User: An arginine on one of the target's strands sits among aromatic side chains from an antibody Fv and beside one of the Fv's own arginines. The target is an ArsR-family transcriptional regulator from Hyphomicrobiales.

Target: MSPLESSRQAPADAALLFAALGDTTRLEIVSRLADGRPRSIAQLTEGLALTRQGVAKHLTVLERAGVVASRRVGREHRFAVRPEAIVTARRYLDRVSEQWDDALWRLKSFVEV

Starting Fv: VH: DVQLQESGPSLVKPSQTLSLTCSVTGDVDKAWWISWIRKFPGNRLEYMGYVLSEDLGQYNPSLKSRISITRDTSKNQYYLDLNSVTTEDTATYYCANVWLQYWGQGTLVTVSA VL: DIVLTQSPATLSVTPGNSVSLSCRASQSVYKVLHWYQQKSHESPRLLIKFASTLQSGIPSRFSGSGSGTDFTLSINSVETEDFGMYFCQQSDPNHRTFGGGTKLEIK

Modelled complex:
């Protein structure tokens, strides 16, 4: 795989994205990253009933699904939410919400005639 | 408080490479991922791209054959290289965090013979 | 590419009056549409994110609405500090684009 192909990895698939978020712990980790600030595994582990190794495994799942990205800073990896993940999730939910509202409006109109 | 500052040459000759640096100081975690944007004469803005890692990012499709965005995390510096410039690349160049909340002051780069 | 068309290109207003600026997308961007202000000699400033969410520190006289292809930035009771350029911006996962801008100027 060329570096250019890697740097252009497709936006997070909505299905993969939501599958990765289908875990209470991973939702909490993402919540701690929601402000866009990068955090280390140590920082993300504070207050969780998990080891750093357990949190690292969850971060691997999130990174694999395109939810977070990391970079090394000194001796530690820090993680932040990927911009594409937020956009993908938002676009999908907005699209579904709009389609659902349209369907309900048409159904209401049919029933009320 | 985060500060972003663009630096580099103000004049570049056609066919050369335009190279700019974005330096991030203060609360650097607010500008963890950096985007580049340019404003042409006539007030048209163009998003150029961002990079999360050497293998992950997004480049404007119209620029992707000529653009490279890199970083030195030990210096909190981010670099824009735009190859094979023409007079149409004359613009004010900005760096911003990936969420486009925090912007540098901008630097005017003129491309002329 | 998703093209964002802003109208009008120039809008003249007397301070104290209210205005609305239009942004239309060539295809649906759902609610992933943001608004920026740029005054002379300044960098762009984020005003509204995701169509209607006011950015922290932005006066409440600014508001945004819309979804799909049609979006509006509203400024209630324009102040002299509000004159300048206004841009919309969409974040398609493959490519982000800006509208051409609306110049807000004193009448």
């Amino acid at each position: 795989m060329s570096p250019l192909e890697s740097s252009r990895q497709a936006p997070a698939d909505a299905a993969l994205l939501f599958a990765a978020l289908g875990d209470t712990t991973r939702l909490e980790i993402v919540s701690r990253l929601a402000d866009g600030r990068p955090r280390s595994i140590a920082q993300l582990t504070e207050g969780l009933a998990l080891t750093r190794q357990g949190v690292a495994k969850h971060l691997t799942v999130l990174e694999r699904a395109g939810v977070v990205a990391s970079r090394r800073v000194g001796r530690e990896h820090r993680f932040a939410v990927r911009p594409e993940a937020i956009v993908t999730a938002r676009r999908y939910l907005d699209r579904v919400s709009e389609q659902w509202d349209d369907a309900l409006w048409r159904l209401k109109s049919f029933v009320e005639v | 408080d985060v500060q972003l500052q663009e630096s580099g040459p103000s004049l570049v000759k056609p066919s050369q490479t335009l190279s700019l640096t974005c330096s991030v100081t203060g609360d650097v975690d607010k500008a963890w991922w950096i985007s580049w944007i340019r404003k042409f004469p006539g007030n048209r803005l163009e998003y150029m791209g961002y990079v999360l890692s050497e293998d992950l990012g997004q480049y404007n499709p119209s620029l992707k054959s000529r653009i490279s965005i890199t970083r030195d995390t030990s210096k909190n510096q981010y670099y824009l290289d735009l190859n094979s410039v023409t007079t149409e690349d004359t613009a004010t160049y900005y760096c911003a965090n990936v969420w486009l909340q925090y912007w540098g002051q901008g630097t005017l780069v003129t491309v002329s013979a | 590419d998703i093209v964002l068309t802003q109208s009008p290109a120039t809008l003249s207003v007397t301070p104290g009056n209210s205005v609305s600026l239009s942004c239309r997308a060539s295809q649906s961007v759902y609610k992933v549409l943001h608004w920026y202000q740029q005054k002379s000699h300044e960098s762009p400033r984020l005003l509204i994110k995701f169509a209607s969410t006011l950015q922290s520190g932005i006066p409440s006289r600014f508001s945004g609405s819309g979804s799909g292809t049609d979006f509006t930035l509203s400024i209630n009771s324009v102040e002299t500090e509000d004159f300048g350029m206004y841009f919309c911006q969409q974040s398609d996962p493959n490519h982000r684009t800006f509208g051409g801008g609306t110049k807000l100027e004193i009448k």

How should I read this site?

Model: That is target R71, near heavy-chain W32, Y78 and R71, numbering sequentially along each chain. The heavy chain covers the strands and nearby loops, while the light chain lies along a helix. All structures and binding outcomes here are computed, not measured.

User: Heavy-chain D27 forms a salt bridge with target R37, D55 touches target S6 and S7, and V98 rests on target P83. What do D27Q, D55T and V98Y do?

Model: Together they are predicted to be severely damaging, with no reliable binding pose. Glutamine gives up the charge pairing and tyrosine may crowd the proline, but their effects cannot be separated.

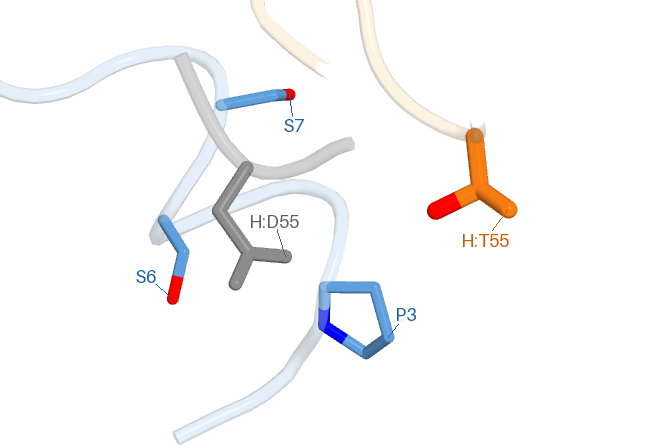
Heavy-chain D55T overlaid on the earlier pose near target P3, S6 and S7, with the old side chain gray, the new orange and the target blue. Throughout, dashed lines are the polar contacts of just the one model drawn; the text follows the consensus of the predictions, so the two can differ.

User: What about heavy-chain L56F with light-chain F50Y and P93Q? The old residues touch target Q9, target R90, and target P11, V87 and R91, respectively.

Model: This design is also predicted to be very damaging, and its placement is uncertain. Glutamine may suit the greasy V87 surface less well than a compact proline.

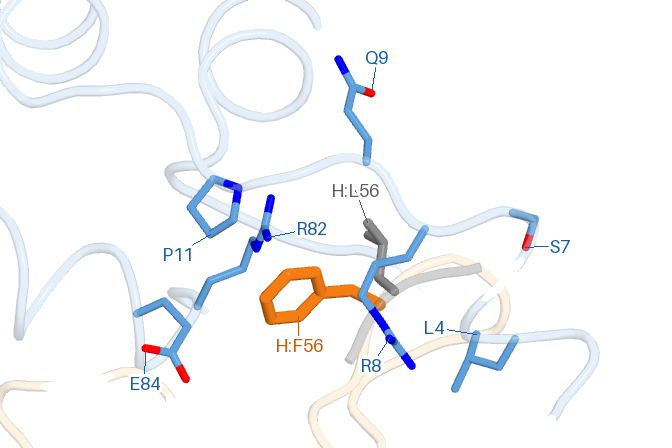
Heavy-chain L56F near target Q9, R82 and E84.

User: Heavy-chain W33 lies against target A69 and A80, L52 against target R82 and P83, and S53 has no steady partner. How do W33Y, L52V and S53N fare?

Model: They are predicted to be advantageous and become the running best. Y33 contacts target R71, A80 and P83 and hydrogen-bonds to the A80 backbone. The backbones of heavy-chain V51 and V52 bond to target R71, and N53 bonds to target R8. Light-chain S91 gains target V87, while heavy-chain T73 leaves target R71. Smaller side chains may let the loops settle closer, though no edit is isolated.

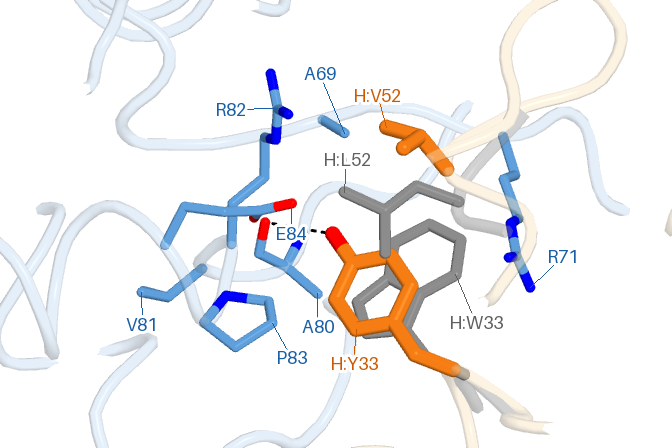
Heavy-chain W33Y and L52V near target A69, R71, A80, R82 and P83.

User: From there, what about heavy-chain Y33N and N53D, at those newly bonded positions, plus light-chain P93W, where proline now meets target V87, T88 and R91?

Model: The combination is predicted to be severely damaging, without a dependable pose. Asparagine probably lacks tyrosine's reach, and tryptophan may be too large against the helix.

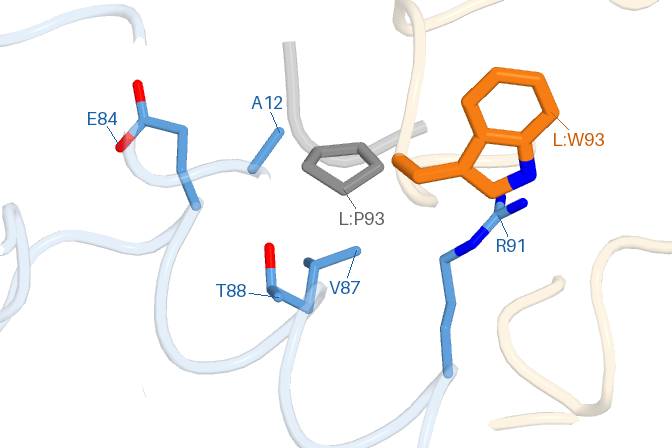
Light-chain P93W overlaid on the earlier pose near target V87, T88 and R91.

User: Heavy-chain D29 touches target P38, Y50 lies on target P83 and E84 and bonds to the latter, and Q58 grazes target Q9, R82 and E84. And with D29V, Y50R and Q58Y?

Model: That set is predicted to be highly damaging, and no convincing complex emerges. Arginine could in principle pair with E84, but may be a poor substitute for a ring against P83.

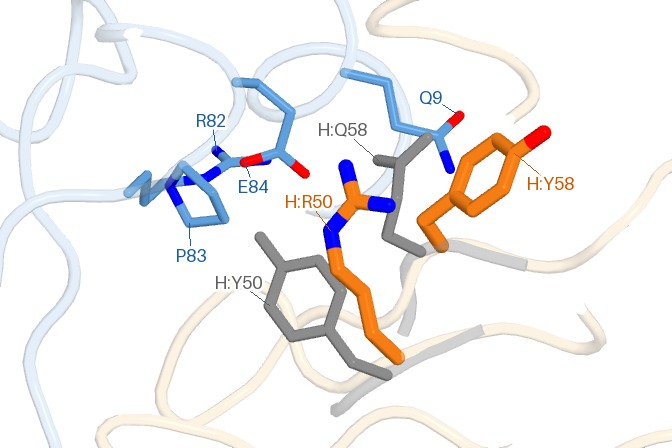
Heavy-chain Y50R and Q58Y overlaid on the earlier pose near target R82, P83 and E84.

User: Suppose heavy-chain D27Y and Y33F join light-chain P93V, changing the partners of target R37, A80 and V87?

Model: They are predicted to be very damaging, with no settled pose. Losing both the salt bridge and the hydroxyl that bonds to A80 is a plausible cause.

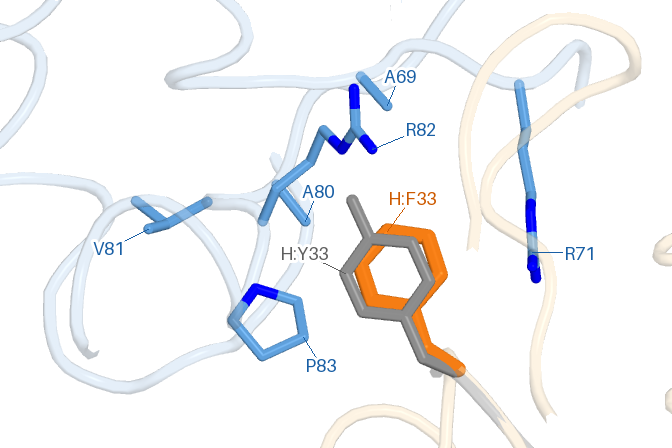
Heavy-chain Y33F overlaid on the earlier pose near target R71, A80 and P83.

User: Heavy-chain W32 spans target P38, R71, V73 and R78, with a backbone hydrogen bond to R71. N53 bonds to target R8, and E54 brushes target R72. What of W32F, N53T and E54D?

Model: Though conservative, these edits are predicted to be severely damaging, leaving the pose in doubt. Phenylalanine may cover too little of the surface that tryptophan's double ring fills.

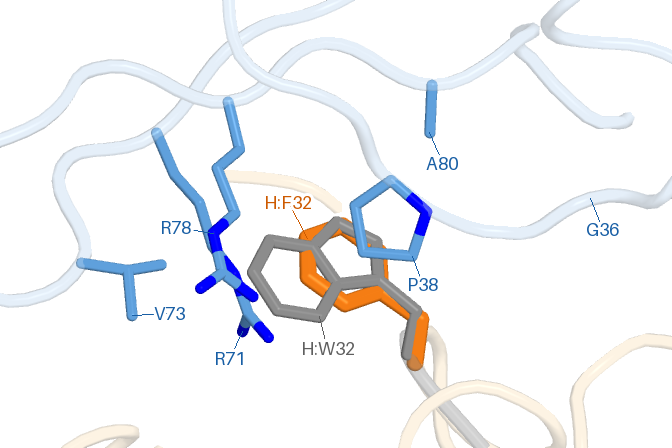
Heavy-chain W32F near target P38, R71, V73 and R78.

User: And heavy-chain W32L on that surface, with heavy-chain Y50F beside target E84 and light-chain F50L against target R90?

Model: Again the design is predicted to be highly damaging and cannot be placed reliably. It removes two flat rings from beside arginines, along with the hydroxyl available to E84, and any of these could matter.

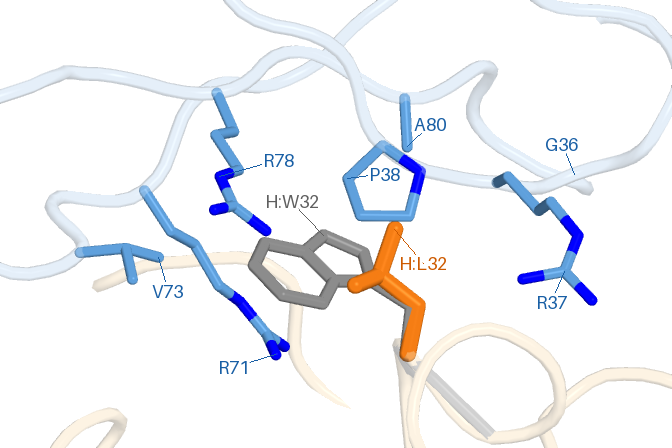
Heavy-chain W32L overlaid on the earlier pose near target P38, R71, V73 and R78.

User: How about heavy-chain W32D and V51Y, both at backbone bonds to target R71, with light-chain V29Y, where valine skims target R91?

Model: This is predicted to be severely damaging, with no trustworthy pose. Aspartate complements the nearby arginines in charge, but probably leaves P38 and V73 uncovered.

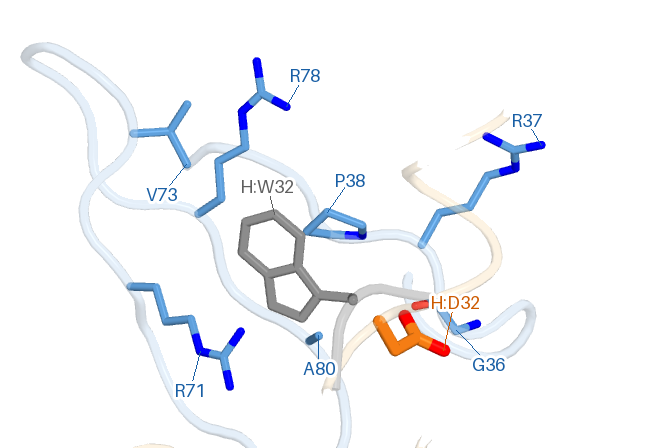
Heavy-chain W32D overlaid on the earlier pose near target P38, R71, V73 and R78.

User: Heavy-chain V98 and W99 share target P83, and W99 also reaches target I86. What happens with V98F and W99T, plus light-chain P93Y beside target V87?

Model: The three are predicted to be very damaging, and the docking becomes uncertain. Threonine likely covers this hydrophobic patch poorly, while the new rings may crowd spots that suit small residues.

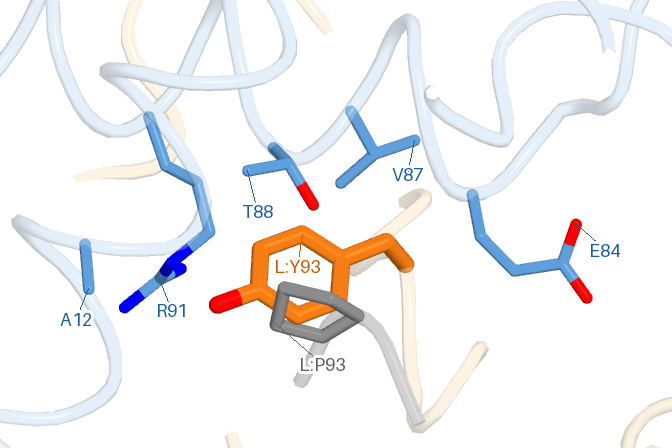
Light-chain P93Y near target V87, T88 and R91.

User: Heavy-chain Q58 only grazes target Q9, R82 and E84, whereas light-chain Y30 lies against target R91, D94 and R95. What do Q58N and Y30G do?

Model: The pair is predicted to be advantageous and is carried forward as the running best. N58 hydrogen-bonds to target E84. G30 just brushes target D94 and E98, but light-chain S28 gains a backbone bond to target R91. The shorter amide may align better, and glycine may let its loop adjust to the helix.

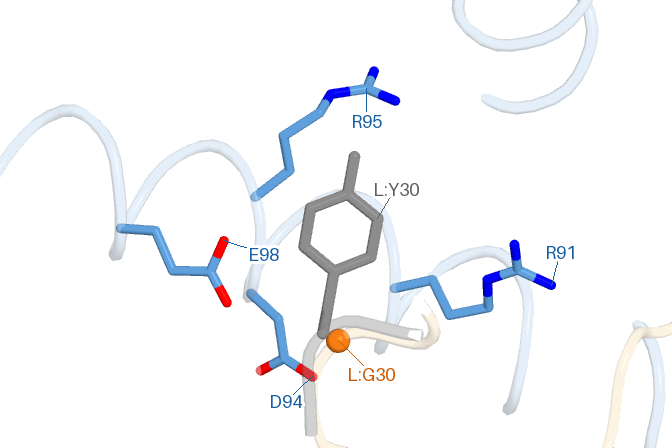
Light-chain Y30G near target R91, D94, R95 and E98.

User: Consider heavy-chain V52H and W99I with light-chain V32N. V52 meets target R71 and R82, W99 target P83 and I86, and V32 target V87, R90 and R91.

Model: These edits are predicted to be severely damaging, with no dependable pose. Histidine may crowd the strand, while the other two reduce hydrophobic cover on the helix.

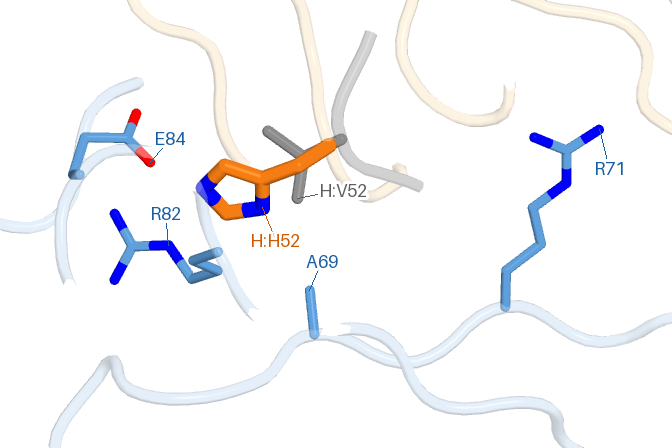
Heavy-chain V52H near target A69, R71, R82 and E84.

User: Heavy-chain V28 and L100 have no steady target contacts, and light-chain D92 forms a salt bridge with target R91. What about heavy-chain V28I and L100F with light-chain D92T?

Model: This design is predicted to be advantageous, making it the running best. I28 and F100 still lack steady contacts, and T92 only skims target V87 and R91. Light-chain S91 gains a backbone bond to target R91, while light-chain V32 loses target V87. The contacts do not clearly explain the gain, though better packing within the Fv is possible.

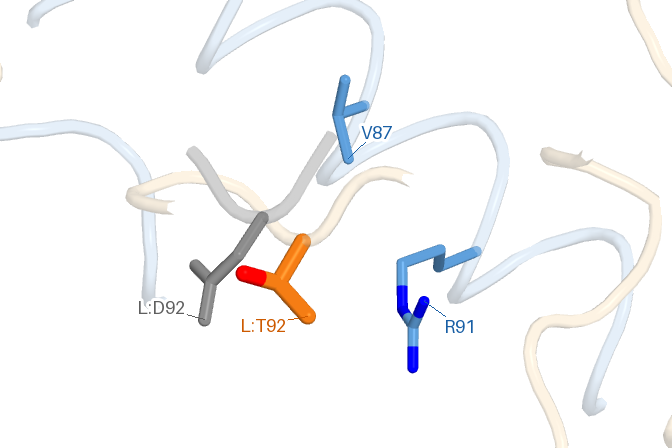
Light-chain D92T near target V87 and R91.

User: What if heavy-chain D27Y and light-chain F50L are paired, replacing the partners of target R37 and R90?

Model: They are predicted to be highly damaging, and no clear pose remains. The salt bridge, the ring against arginine, or both probably help hold the Fv in place.

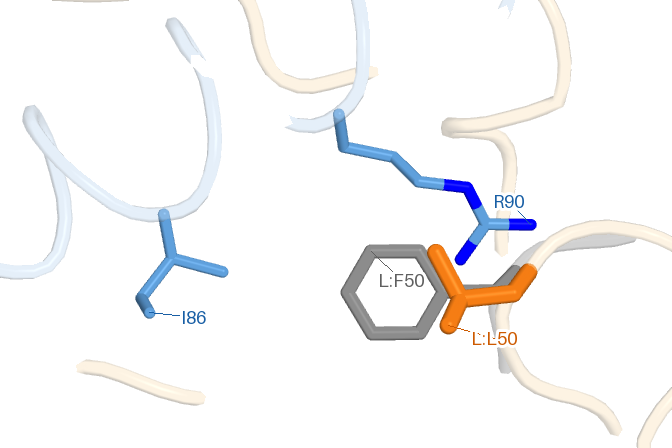
Light-chain F50L overlaid on the earlier pose near target I86 and R90.

User: Heavy-chain Y50 engages target P83 and E84, heavy-chain L56 brushes target R82, and light-chain S91 meets target V87 and R91. How do Y50L, L56N and S91Q compare?

Model: They are predicted to be severely damaging. L50 has no steady contact, and heavy-chain N58 loses its bond to target E84 too. N56 grazes target Q9 and R82, and Q91 keeps target V87 but loses the bond to target R91. The lost hydrogen bonds offer a likely explanation.

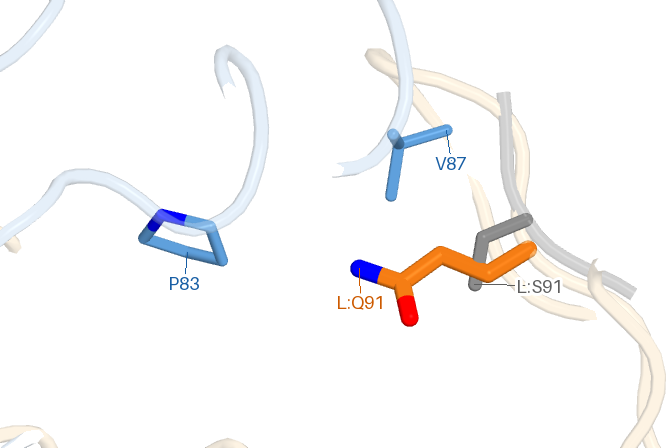
Light-chain S91Q near target P83 and V87.

User: And heavy-chain W32D, V51Y and N53Y? W32 and V51 bond to target R71 through the backbone, while N53 now brushes target A69, S70 and R71.

Model: The set is predicted to be very damaging, with no credible pose. As before, lost tryptophan packing or added bulk beside the strand may be responsible.

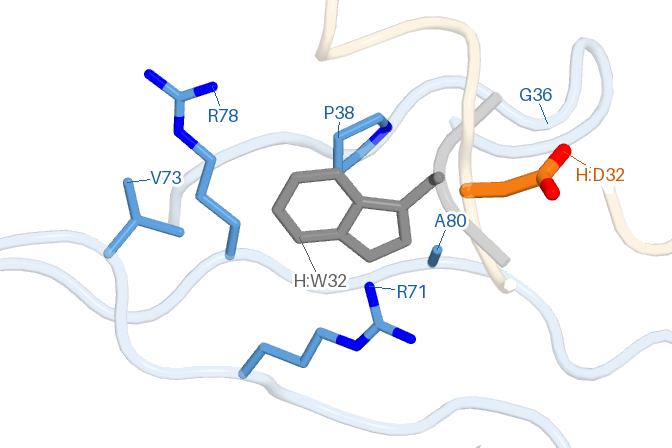
Heavy-chain W32D overlaid on the earlier pose near target P38, R71, V73 and R78.

User: Which design is best overall?

Model: The one carrying heavy-chain V28I, W33Y, L52V, S53N, Q58N and L100F with light-chain Y30G and D92T. It is predicted to be highly advantageous over the start, with a confidently modelled interface.

Final Fv: VH: DVQLQESGPSLVKPSQTLSLTCSVTGDIDKAWYISWIRKFPGNRLEYMGYVVNEDLGNYNPSLKSRISITRDTSKNQYYLDLNSVTTEDTATYYCANVWFQYWGQGTLVTVSA VL: DIVLTQSPATLSVTPGNSVSLSCRASQSVGKVLHWYQQKSHESPRLLIKFASTLQSGIPSRFSGSGSGTDFTLSINSVETEDFGMYFCQQSTPNHRTFGGGTKLEIK

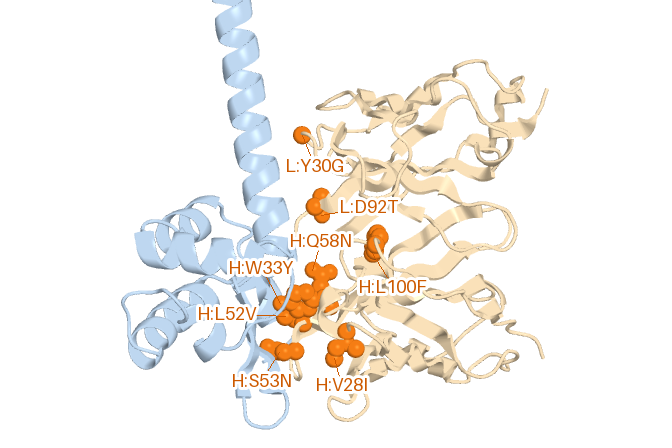
The final complex, with the target pale blue, the Fv pale orange and side chains changed from the start as orange spheres.

User: What does this target want from a binder?

Model: The predictions favor broad aromatic cover around target R71: tryptophan at heavy-chain 32 and tyrosine at 33, whose hydroxyl can reach the target A80 backbone. Valines at heavy-chain 51 and 52 accompany backbone bonds to target R71. Target R37 pairs with acidic heavy-chain D27, and target E84 with hydrogen-bond donors, heavy-chain Y50 and N58. The hydrophobic patch of target P83, I86 and V87 suits heavy-chain V98 and W99 and compact light-chain P93. Further along the helix, light-chain F50 and V32 rest on target R90, and small residues at light-chain 30 and 92 accompany backbone bonds to target R91.

Since edits always come in groups, each preference is an inference. The predictions argue against shrinking heavy-chain W32, W99 or light-chain F50, removing heavy-chain D27's charge or the hydroxyls of Y33 and Y50, and adding bulk at heavy-chain 51, 98 or light-chain 93.